Target, large ribosomal subunit protein eL38 from Saccharomycetales: MAREITDIKQFVELARRSDVKTATIKTHTISKSNGKKVNQTKFKVRGTKYLYTLIVNDEGKAKKLVQALPPTLKVTQV

Starting nanobody, numbered sequentially along its chain: EVQLVESGGGVVQPGGSLRLSCVASRITVSKIITAWYRQTPGNQRDWLATILTNGTIYYADSVKGRFTVSRDNAKNTVYLQMNSLRPEDTALYYCRDRTNGYWGQGTLVTVSS

The site spans a target helix running through Glu59 to Gln67, a loop from Leu69 to Leu73, a strand from Lys74 to Gln77, and nearby strand residues Ile25 and Thr27. The nanobody's CDR2 and framework meet the helix, CDR3 meets the loop, and all three CDRs reach the Lys74 to Gln77 strand. All structures and binding changes here come from a model's predictions, and none has been measured.

## Variant 1: R98D

In CDR3, Arg98 hydrogen-bonds to the backbone of target Pro70 and Leu73 and packs against Pro71 and Val75. What does R98D do?

Predicted binding is greatly reduced, and the model finds no reliable docking. Aspartate is probably too short to reach the loop, and it cannot donate hydrogen bonds to backbone carbonyls.

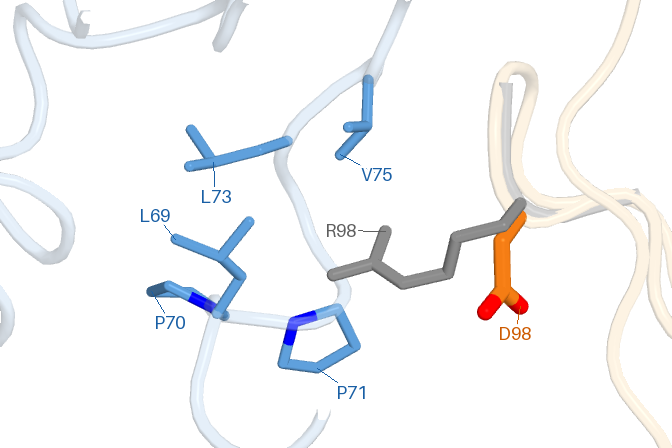
R98D overlaid on the starting pose near target Pro70, Pro71, Leu73 and Val75, with the old side chain gray, the new one orange and target residues blue. These views use one predicted model apiece and draw its polar contacts as dashes; some don't hold up in repeat predictions, and the text doesn't count them.

## Variant 2: L52R

Leu52 in CDR2 rests against target Ile25 and Gln77. How does L52R fare?

The modelled interface deteriorates sharply, leaving the placement uncertain. A long, charged side chain may be hard to fit into this partly nonpolar spot.

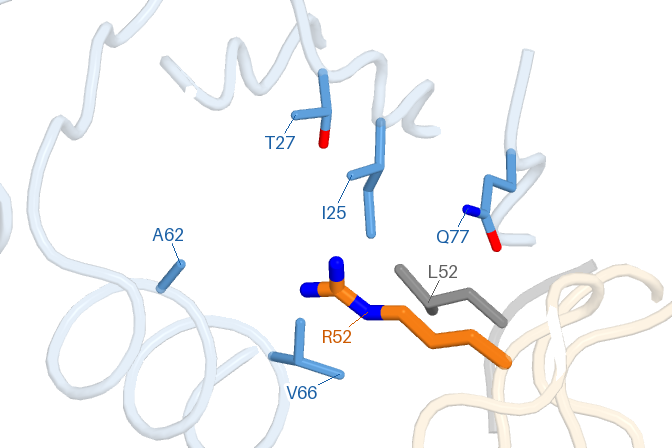
L52R with target Ile25, Thr27, Val66 and Gln77.

## Variant 3: T50R

Thr50, also in CDR2, touches Val66 on the target helix. What follows from T50R?

The predicted effect is strongly negative, with no dependable pose. Arginine likely needs more room than the helix face allows.

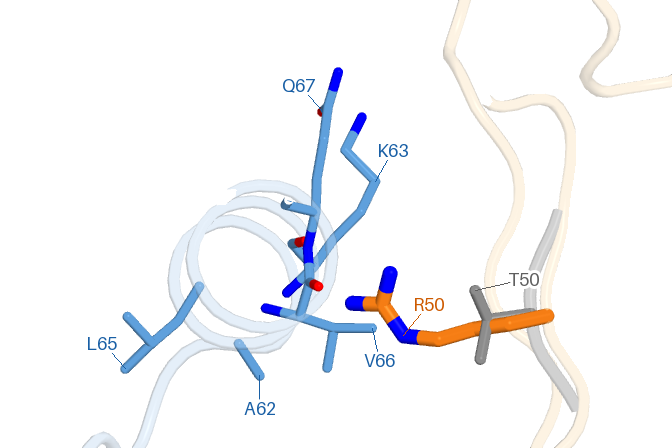
T50R overlaid on the starting pose near target Ala62, Lys63, Val66 and Gln67.

## Variant 4: R98M

R98M puts an uncharged side chain where Arg98 bonds to the backbone of target Pro70 and Leu73 and packs on Pro71 and Val75. What is the result?

Predicted binding is essentially unchanged, and the edit is not kept. Met98 gives up those contacts but forms a backbone-to-backbone hydrogen bond with target Val75, while the binder's Arg96 now packs on Pro71. These gains may offset the losses, and positive charge at 98 appears dispensable here.

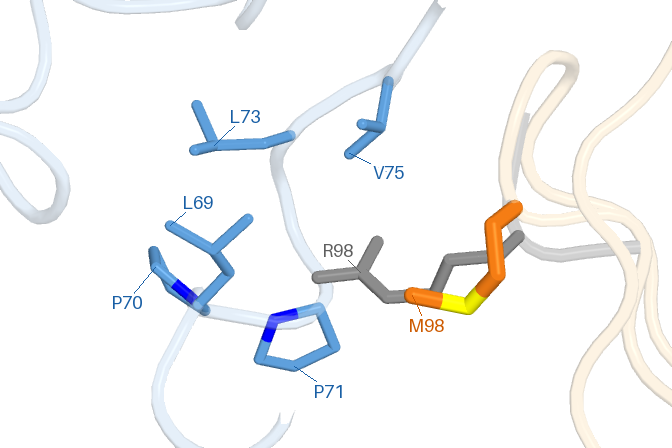
R98M with target Pro70, Pro71, Leu73 and Val75.

## Variant 5: L52S

What happens when L52S places a small polar residue where leucine meets target Ile25 and Gln77?

Predicted binding falls steeply, and no convincing complex emerges. Serine probably leaves empty much of the space that leucine fills.

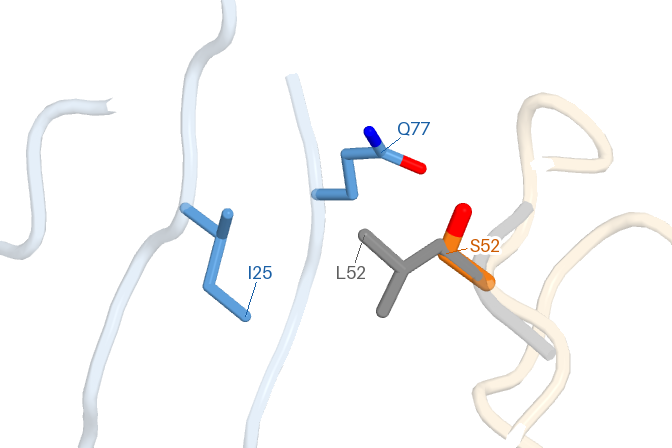
L52S overlaid on the starting pose beside target Ile25 and Gln77.

## Variant 6: Y58N

Tyr58 in CDR2 lies across Ala62, Lys63 and Val66 of the target helix. How does Y58N change things?

The modelled interface deteriorates badly, and the docking becomes unreliable. A broad ring can cover neighboring turns of a helix, which the small amide of asparagine presumably cannot.

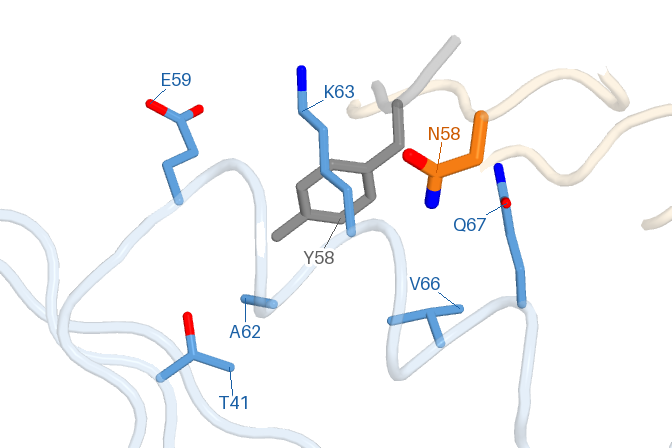
Y58N with target Glu59, Ala62, Lys63 and Val66.

## Variant 7: L52F

L52F swaps the leucine against target Ile25 and Gln77 for a larger, aromatic residue. What does the model predict?

The predicted effect is heavily negative, without a settled pose. Being hydrophobic seems insufficient here, and the rigid ring may be the wrong size or shape.

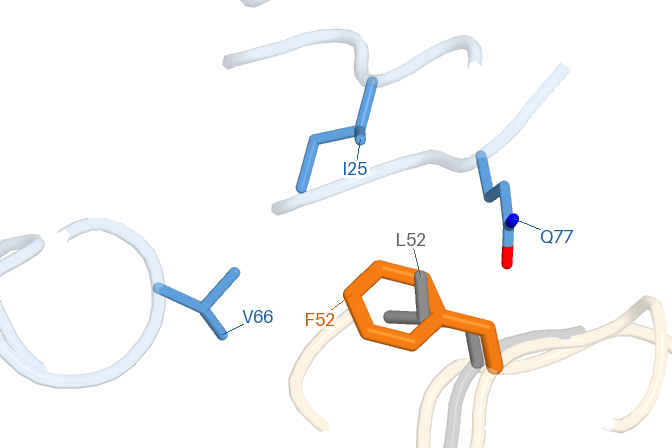
L52F with target Ile25, Val66 and Gln77.

## Variant 8: T50H

What comes of T50H, which brings an imidazole ring to the spot where threonine touches target Val66?

Predicted binding is much reduced, and the model cannot place the nanobody with confidence. Histidine and arginine are both larger than threonine, so crowding is a plausible shared cause.

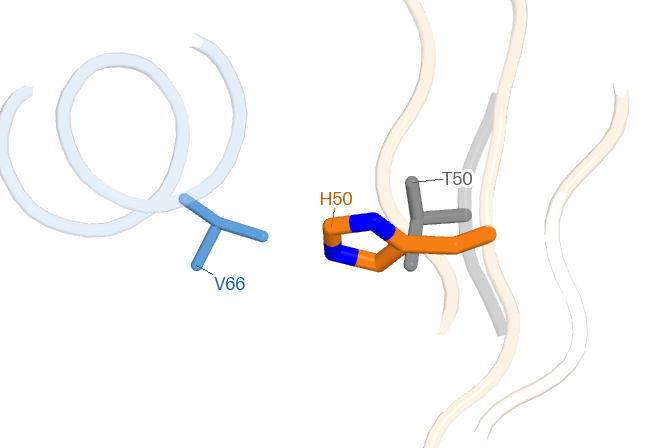
T50H beside target Val66.

## Variant 9: R98V

R98V sets a short, branched side chain in place of the arginine contacting target Pro70, Pro71, Leu73 and Val75. How does it compare?

The modelled interface deteriorates severely and has no trustworthy pose. Since methionine is tolerated while valine and aspartate are not, length and flexibility probably matter at 98.

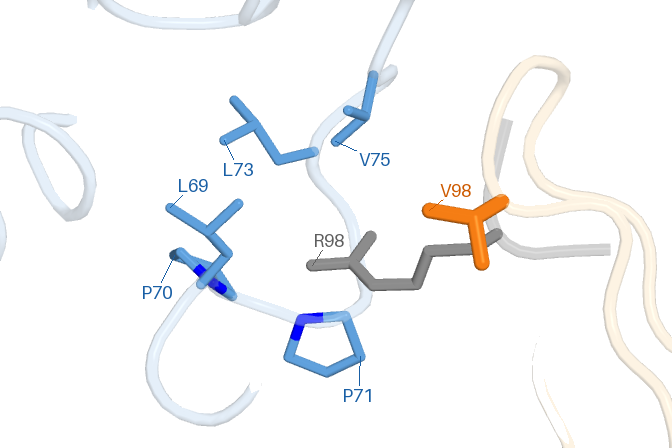
R98V with target Pro70, Pro71, Leu73 and Val75.

## Variant 10: T50S + Y58W + Y59I

In CDR2, Thr50 touches target Val66, Tyr58 covers Ala62, Lys63 and Val66, and Tyr59 only grazes Lys63. What is the joint effect of T50S + Y58W + Y59I?

The modelled interface improves, making this the best design so far, and all three edits carry forward. Trp58 retains the helix contacts and adds packing and a hydrogen bond with target Glu59. The backbone of Ile59 bonds to target Lys63, while Ser50 just brushes Gln67. Elsewhere, the binder's Asn54 gains a hydrogen bond to target Thr27, and its Asp61 a salt bridge to Lys64. Wider coverage by tryptophan is a plausible contributor, but the edits' separate shares are unknown.

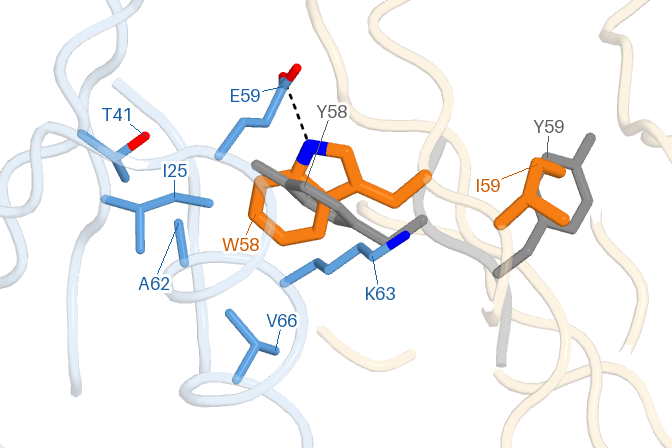
Y58W and Y59I with target Glu59, Ala62, Lys63 and Val66.

## Variant 11: G101L

Gly101 in CDR3 makes no steady contact with the target. What does G101L bring about?

Predicted binding is improved, and Leu101 joins the best design so far. It packs against target Thr72, Leu73 and Lys74, where the loop becomes a strand. The gain likely comes from burying surface that glycine leaves uncovered.

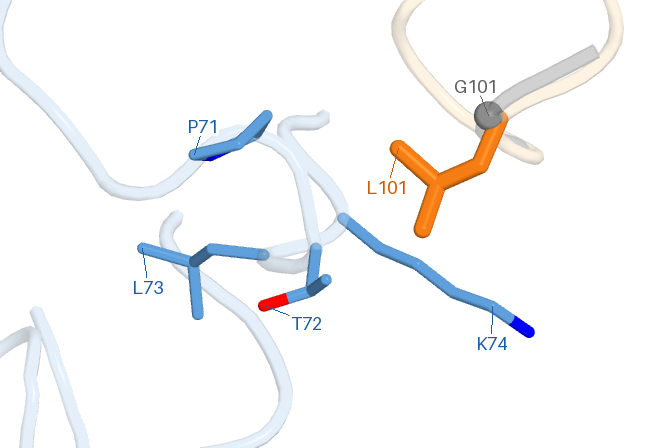
G101L with target Pro71, Thr72, Leu73 and Lys74.

## Variant 12: T53K + R96K + R98K

Thr53 in CDR2 packs on target Gln77 and bonds to it through both backbone and side chain. In CDR3, Arg96 bonds to the backbone of target Pro71, and Arg98 to that of Pro70, Leu73 and now Val75, on which it also packs. How does T53K + R96K + R98K fare?

The predicted effect is strongly negative. Lys96 preserves its bond, but Lys53 loses the side-chain bond to Gln77, and Lys98 keeps only the backbone pairing with Val75. Lysine may bridge the loop's carbonyls less well than arginine, though methionine's earlier result makes that an incomplete explanation, and no single edit can be blamed.

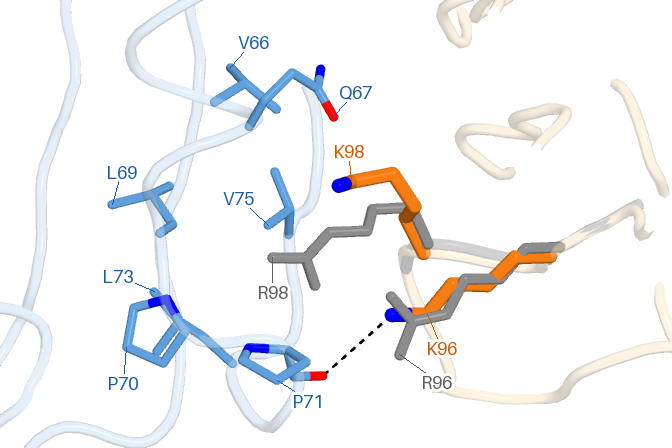
R96K and R98K with target Pro70, Pro71, Leu73 and Val75.

## Variant 13: L101R

Leu101 packs on target Thr72, Leu73 and Lys74. What does L101R do to the interface?

Predicted binding drops markedly. Arg101 packs on Thr72 and bonds to its backbone, and the binder's Tyr37 gains a hydrogen bond to target Gln67, but the contacts from 101 to Leu73 and Lys74 disappear. That packing seems worth more than the new bonds, and the positive charge may sit poorly near Lys74.

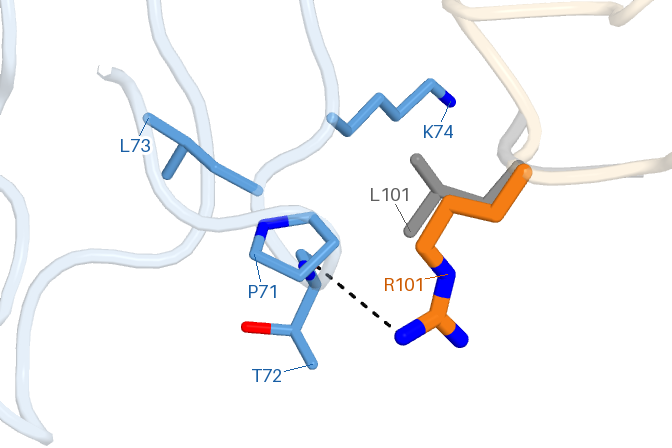
L101R with target Thr72, Leu73 and Lys74.

## Variant 14: T53I + W58F + R98M

Thr53 bonds to target Gln77, Trp58 spans the helix from Glu59 to Val66, and Arg98 holds the backbone of Pro70, Leu73 and Val75. What follows from T53I + W58F + R98M?

The modelled interface deteriorates greatly. Phe58 still covers Ala62, Lys63 and Val66 but loses Glu59, and Met98 retains only the backbone pairing with Val75. Ile53 lacks the side-chain bond to Gln77, and the binder's Leu52 leaves target Ile25. Weakening the helix and loop contacts together may be costly, but this variant cannot separate the causes.

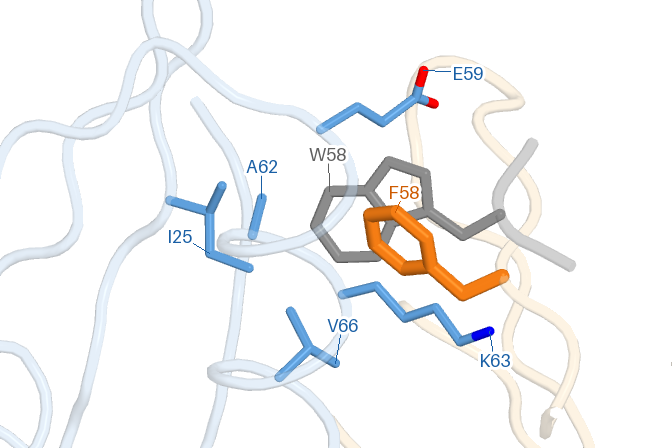
W58F with target Glu59, Ala62, Lys63 and Val66.

## Variant 15: L101E

L101E places a negative charge where leucine lies against target Thr72, Leu73 and Lys74. What is the outcome?

Predicted binding is sharply reduced, with no credible docking. Although glutamate could in principle pair with Lys74, both charges fare poorly at 101, which suggests a preference for nonpolar packing.

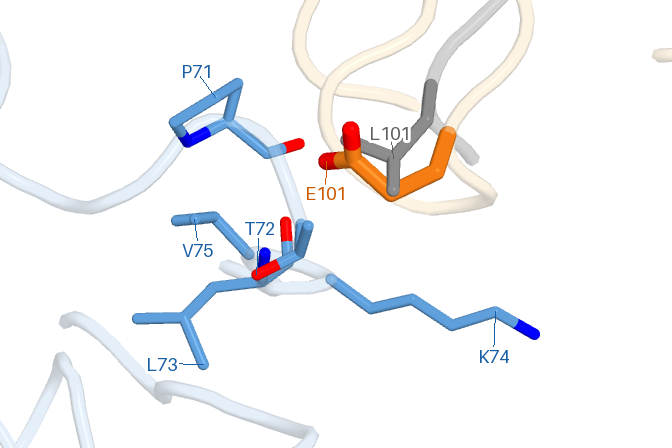
L101E with target Thr72, Leu73, Lys74 and Val75.

## Variant 16: T53V + T56H + T99V

Thr53 bonds to target Gln77, and Thr56 in CDR2 hardly reaches Glu59. Thr99 in CDR3 bonds to the backbone of target Val75 and packs on Val75 and Thr76. How does T53V + T56H + T99V compare?

The predicted effect is negative, though less so than for the earlier losses. His56 gains packing and a hydrogen bond with Glu59, while Val53 keeps its packing and backbone bond to Gln77 but loses the side-chain bond. Val99 touches only Thr76. Because valine resembles threonine without the hydroxyl, the lost bond to Val75 is a reasonable but untested suspect.

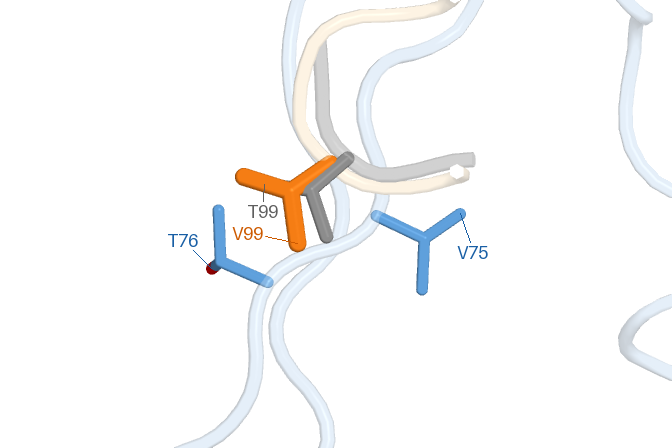
T99V with target Val75 and Thr76.

## Variant 17: L52I

L52I moves the branch point of the side chain that meets target Ile25 and Gln77. What difference does that make?

The modelled interface deteriorates drastically, and the pose is no longer dependable. With even an isomer faring this poorly, leucine's exact shape may matter, either to the fit or to the conformation of CDR2.

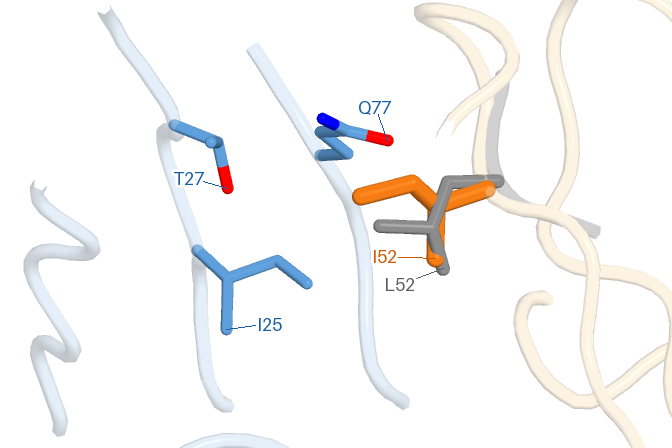
L52I with target Ile25, Thr27 and Gln77.

## Variant 18: T53I

Thr53 packs on target Gln77 and bonds to it through backbone and side chain. What does T53I do alone?

The predicted effect is positive, and the edit is kept. Ile53 retains the packing and backbone bond without the side-chain bond, and the binder's Leu52 loses contact with target Ile25. These contacts do not explain the gain. They do suggest that the hydroxyl is dispensable, and that the loss in variant 14 involves W58F, R98M or an interaction among the edits.

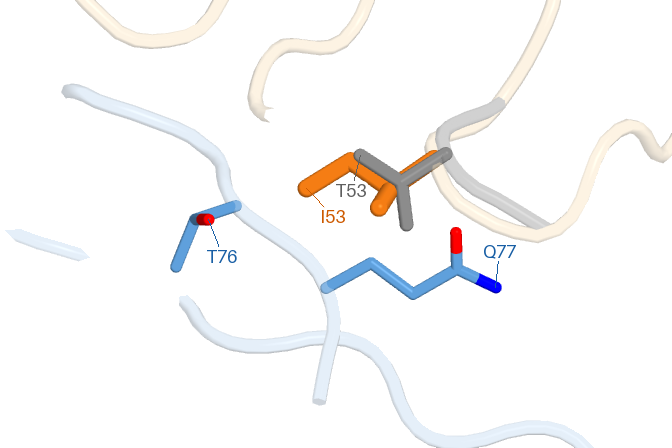
T53I with target Thr76 and Gln77.

## The resulting design

The best design overall carries T50S + T53I + Y58W + Y59I + G101L. Its predicted binding is greatly improved over the start, and its interface is modelled with confidence.

Its sequence is: EVQLVESGGGVVQPGGSLRLSCVASRITVSKIITAWYRQTPGNQRDWLASILINGTIWIADSVKGRFTVSRDNAKNTVYLQMNSLRPEDTALYYCRDRTNLYWGQGTLVTVSS

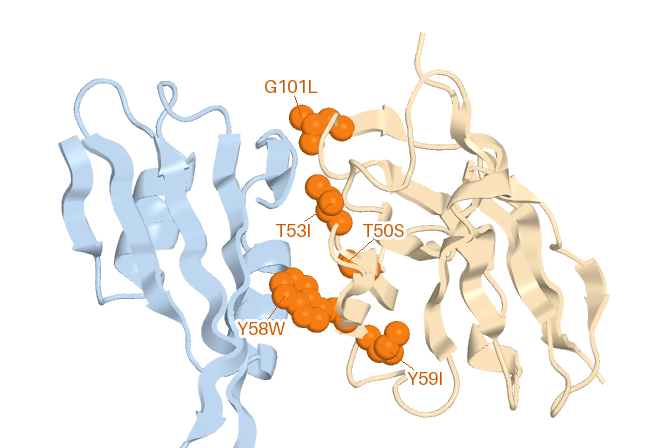
The final complex, with the target pale blue, the binder pale orange and the side chains that differ from the start as orange spheres.

## What this target wants

Against the target helix, the predictions favor a broad aromatic residue at binder position 58 and a small one at 50. Trp58 and Ser50 serve in the final design, although they arrive together with Ile59. Framework residue Trp47 packs on target Lys63 and Gln67, and Asp61 pairs with Lys63 and Lys64, but neither is varied.

Around target Gln77, the predictions favor leucine specifically at 52 and isoleucine over threonine at 53, with the binder's Asn54 supplying hydrogen bonds. Along the target loop and strand, they favor nonpolar Leu101 and a long, flexible residue at 98, where arginine is retained and methionine matches it in the starting design. The binder's Arg96 and Thr99 bond to the target backbone, and its Ile33 packs on Val75 and Thr76.

The predictions argue against bulk at 50, a small polar residue at 58, short side chains at 98, either charge at 101, and every tested replacement for Leu52.